# Recognizing the charged surface of ADP-ribose pyrophosphatase

Covering a cluster of carboxylates displaces the water that stabilizes them. This site on a Pseudomonadota ADP-ribose pyrophosphatase posed that problem, with glutamates crowded along a helix and a loop, near exposed backbone and hydrophobic side chains.

Target: MSWRDDLGGPKGEPRIEFVRREPAFEGFFRLDRVHMRHLRYDGQWTPVFTREIFERGESACILLYDPKLSLVVLVEQFRGAAARGEAGPWLVEVVAGIVEGGESPESVARREAVEEAGCTVSDIIHIGKYWLSPGGTSERTDLYVGRVDASAAGGIHGLEEEVEDIRVVVVPLDEAVAACGNQITTAPAVILLQWLALQRNEVARRWGVEP

Starting nanobody: QVQLVESGGGLVQAGDSLRLSCAASGRISSKVYMGWFRQALGKEREFVAVISWGSGREYYTDSVKGRFTISRDNAKNTVYLQMNSLKPEDTAVYYCARTLRDRFPNPTNLAAYPYWGQGTQVTVSS

Numbering is sequential along each chain and follows no antibody scheme. All complexes were modelled, and their binding outcomes were predicted rather than measured.

## The acidic helix and neighbouring backbone

On the matter of S30→R + R103→E, predicted binding suffered greatly against the starting design. Binder S30 had hydrogen-bonded to E112 and E115 on the target helix, and binder R103 had formed a salt bridge with target E139. The mutant could not be placed reliably, but a glutamate facing E139 plausibly brought repulsion.

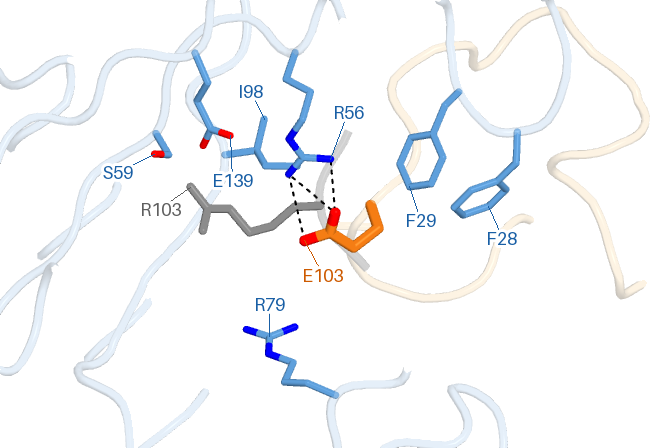
R103→E is shown with the old side chain gray, the new one orange, and target residues including R56, S59 and E139 blue. Only one of the repeated predictions is pictured each time, with dashes for its possible hydrogen bonds; the text counts only contacts that most of the models share.

The mutant S30→R + K31→N + F104→R was predicted to stabilize binding and became the running best. Binder R30 paired with target E103, while N31 exchanged the lysine's salt bridge to target E116 for a hydrogen bond to the I98 backbone. Where F104 had only packed, R104 hydrogen-bonded to the backbone of target R56, E58 and V99, as suits a side chain rich in donors. The pose shifted, and binder S55 lost its contacts. No edit could be credited alone.

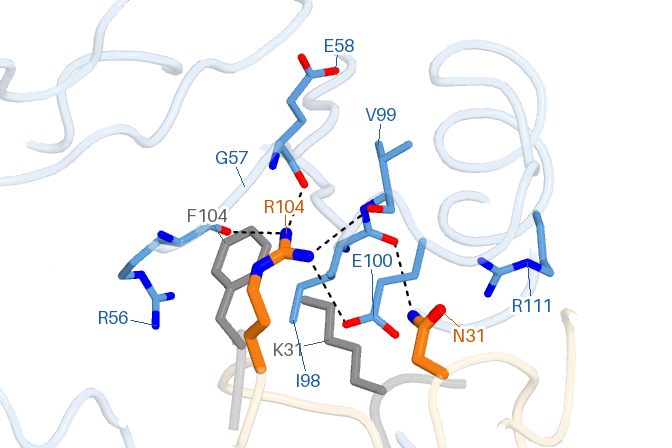
F104→R + K31→N are shown with target R56, E58, I98 and V99.

There was reason to expect that R27→H + Y33→R + R101→I made binding much weaker. Binder R27 and Y33 had only grazed the target, whereas R101 had formed salt bridges with target E112, E115 and E164. Losing that charge compensation was a likely cause, though it was not isolated.

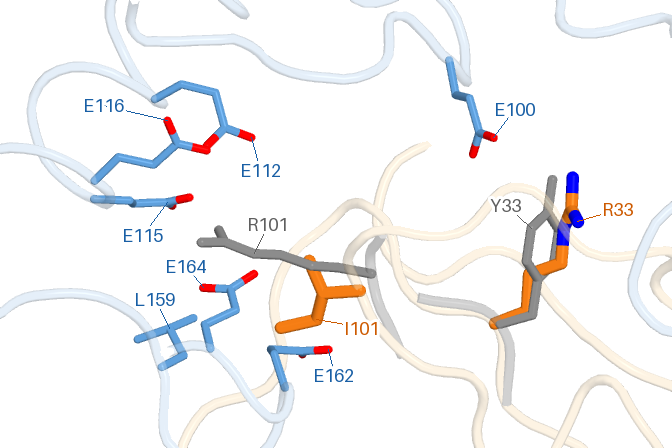
R101→I + Y33→R are laid onto the earlier pose, with target E100, E112, E115 and E164.

Judged against the running best, R104→Y conferred diminished predicted binding. No dependable pose emerged, but a single hydroxyl probably could not replace the arginine's hydrogen bonds to the target backbone.

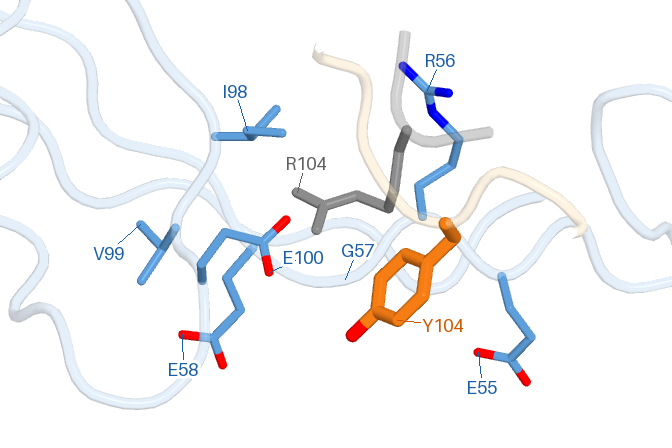
R104→Y is shown with target R56, E58 and V99.

## The aromatic loop and central contacts

Computationally, the binder carrying R101→K + N106→S bound very unfavorably compared with the running best. Lysine kept the charge but lacked arginine's broad, planar group for bridging carboxylates. Binder N106 had rested against target F29 and shared a backbone hydrogen bond with target F28. Either edit could have been responsible.

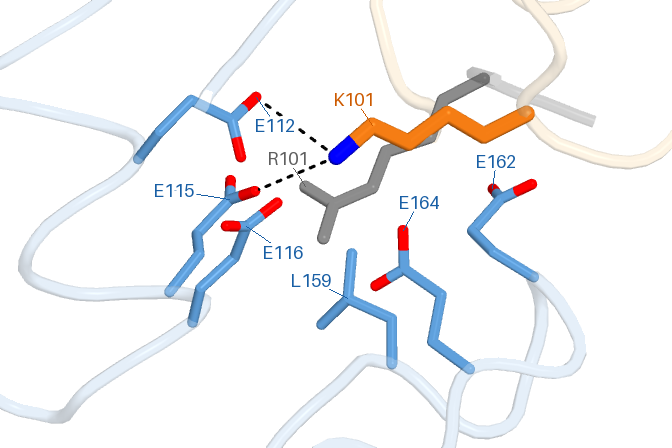
R101→K is shown with target E112, E115 and E164.

With N109→M, predicted binding suffered severely. Binder N109 had lain against target G27. A longer, nonpolar side chain may have fitted poorly so near the backbone, although this modest contact did not explain the size of the loss.

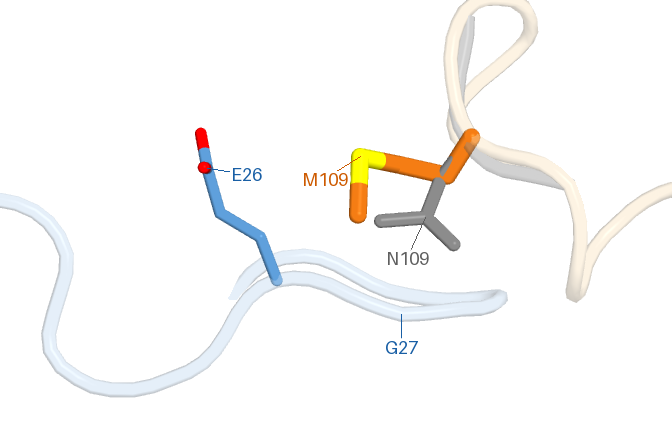
N109→M is shown with target E26 and G27.

For N31→L + R98→L + N109→Y, the computed verdict was strongly destabilizing for binding. The leucines could supply neither N31's hydrogen bond to target I98 nor R98's salt bridge to target E162. Tyrosine, like methionine before it, added bulk at the position facing target G27. Any of these might have contributed.

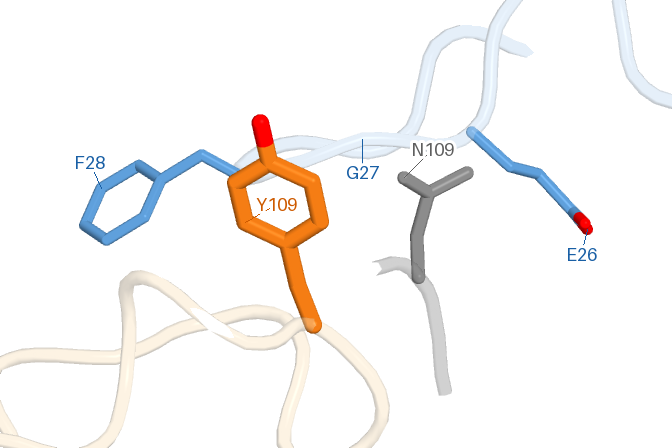
N109→Y is shown with target E26, G27 and F28.

The combination R30→S + N31→K + R104→Y was expected to make binding much weaker. It restored two starting residues and again removed the arginine that had bonded to the target backbone. Because R104→Y alone had cost less, binder R30, N31 or both appeared useful.

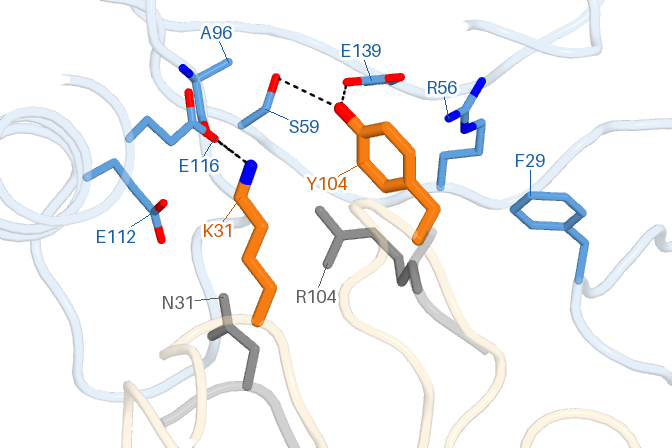
R104→Y + N31→K are shown with target R56, A96, E116 and E139.

## The rim between helix and acidic loop

Judged against the running best, S29→D conferred improved predicted binding and was carried forward. The serine had merely brushed target L159 and E162. Aspartate formed a salt bridge with target R111, apparently outweighing its proximity to target E115 and a new approach of binder R27 to R111.

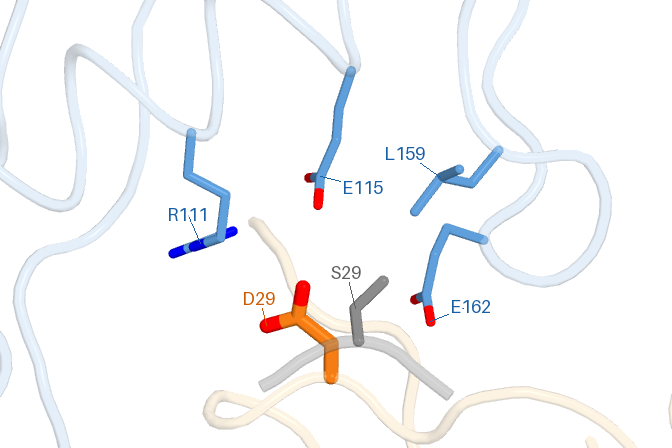
S29→D is shown with target R111 and E115.

Computationally, the binder carrying I28→S + D29→F bound favorably and became the running best. Binder S28 only skimmed target L159 and E162, and binder F29 surrendered the salt bridge without finding a steady contact. Nearby, binder R27 exchanged target E115 for E161, settled against L159 and escaped the like charge of R111. Binder R30 lost its bridge to target E103 and leaned on R111. The benefit may therefore have come indirectly, through rearranged neighbours.

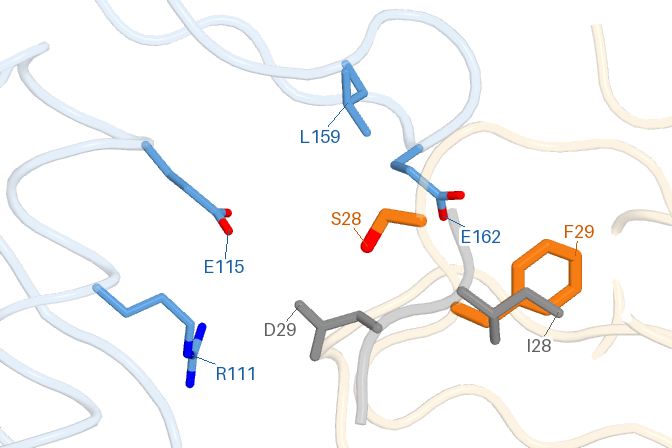
D29→F + I28→S are shown with target R111, E115, L159 and E162.

## The acidic loop and its surroundings

On the matter of S55→Y + R98→E + A111→I, modelled binding suffered greatly. Binder S55 had lacked a steady partner, but R98 had paired with target E162, and A111 had fitted against target G27 and F28. Charge reversal and crowding were plausible causes, with no trustworthy pose to test them.

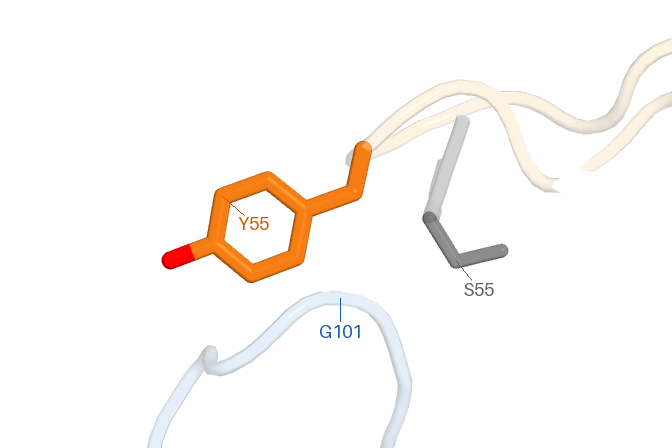
S55→Y is laid onto the earlier pose, with target G101.

The mutant D102→F + P105→Y was predicted to destabilize binding markedly. Binder D102 had sat near the like charges of target E112 and E164, and P105 against target F28. Any relief from repulsion was perhaps outweighed by two bulky rings or the loss of proline's rigidity.

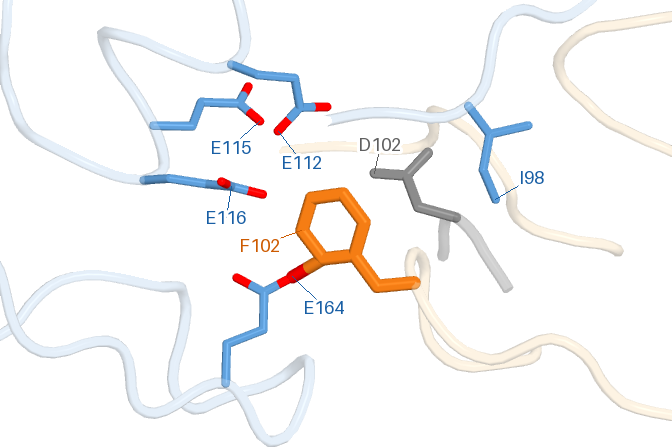
D102→F is shown with target E112 and E164.

There was reason to expect that R27→K + L100→I made binding far weaker. Binder K27 still touched target L159 and hydrogen-bonded to E161 through backbone, but the salt bridge disappeared. Binder I100 lay against target F28 and E162, where leucine had covered E162 and V163. Binder R103 also lost its hydrogen bonds to the backbone of target E162 and V163, suggesting that even conservative edits could disturb this loop's fit.

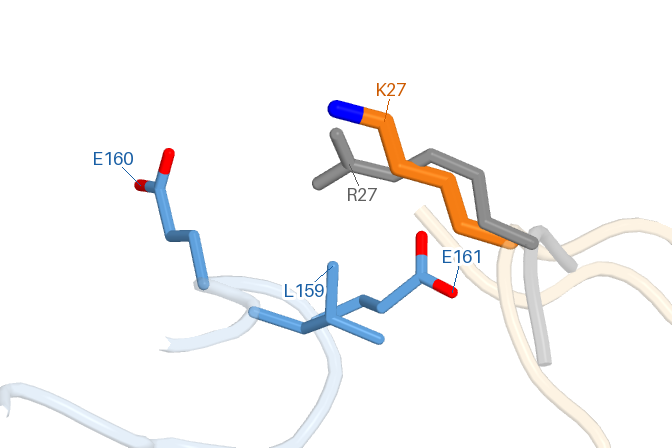
R27→K is shown with target L159, E160 and E161.

Judged against the running best, L100→H + R101→M + N109→T conferred greatly diminished predicted binding. Methionine could not keep R101's salt bridges to target E115 and E164. The other edits replaced L100's hydrophobic surface and the asparagine bonded to the backbone of target E26, so the cause remained unresolved.

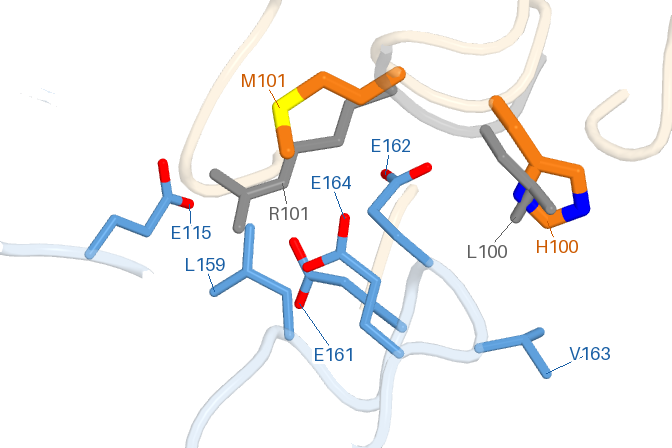
R101→M + L100→H are shown with target E115, E162, V163 and E164.

Computationally, the binder carrying S28→T + N31→K bound much less favorably than the running best. Binder S28 had made little contact, while N31 had nestled against target I98 and E100. Lysine may have been too long for this pose, although it was never tested alone.

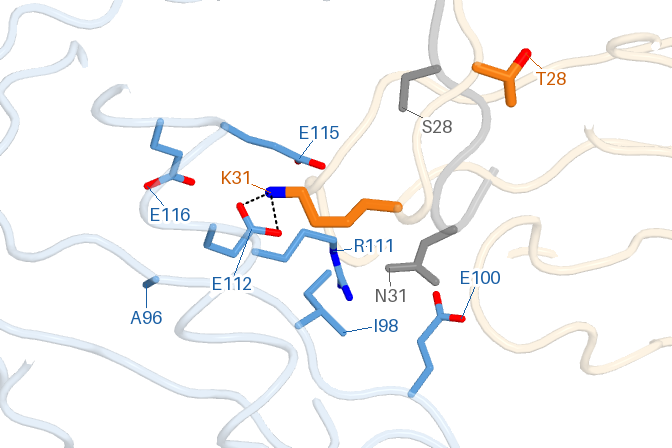
N31→K + S28→T are shown with target I98, E100 and E116.

## The whole interface

The best design carried I28→S + S29→F + S30→R + K31→N + F104→R. It was predicted to bind far better than the start, with moderate confidence in the modelled interface.

Final sequence: QVQLVESGGGLVQAGDSLRLSCAASGRSFRNVYMGWFRQALGKEREFVAVISWGSGREYYTDSVKGRFTISRDNAKNTVYLQMNSLKPEDTAVYYCARTLRDRRPNPTNLAAYPYWGQGTQVTVSS

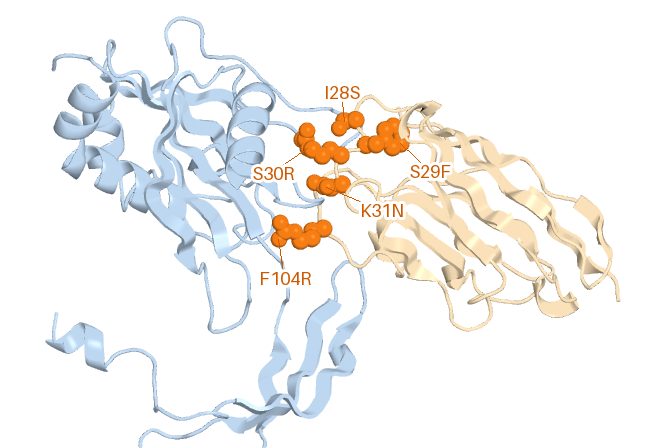
The final complex shows the target pale blue, the binder pale orange, and side chains differing from the start as orange spheres.

The predictions favored arginines facing the target's glutamates: binder R27 at E161, R30 at E112 and E115, R98 at E162, and R101 at E115 and E164. Binder R103 and R104 supplied hydrogen bonds to the target backbone, and arginine outperformed tyrosine at 104 in a direct comparison. Binder L100 covered target V163, and a compact, polar N31 lay against target I98. The target's aromatic loop was met by modest side chains in binder P105, N106, N109 and A111.

The predictions disfavored bulk at binder position 109 and every mutant that replaced an interface arginine, even with lysine, although most of those carried other edits too. Added positive charge was no guarantee of improvement. The models preferred arginines placed to reach carboxylates or backbone, with closely fitting neutral side chains between them.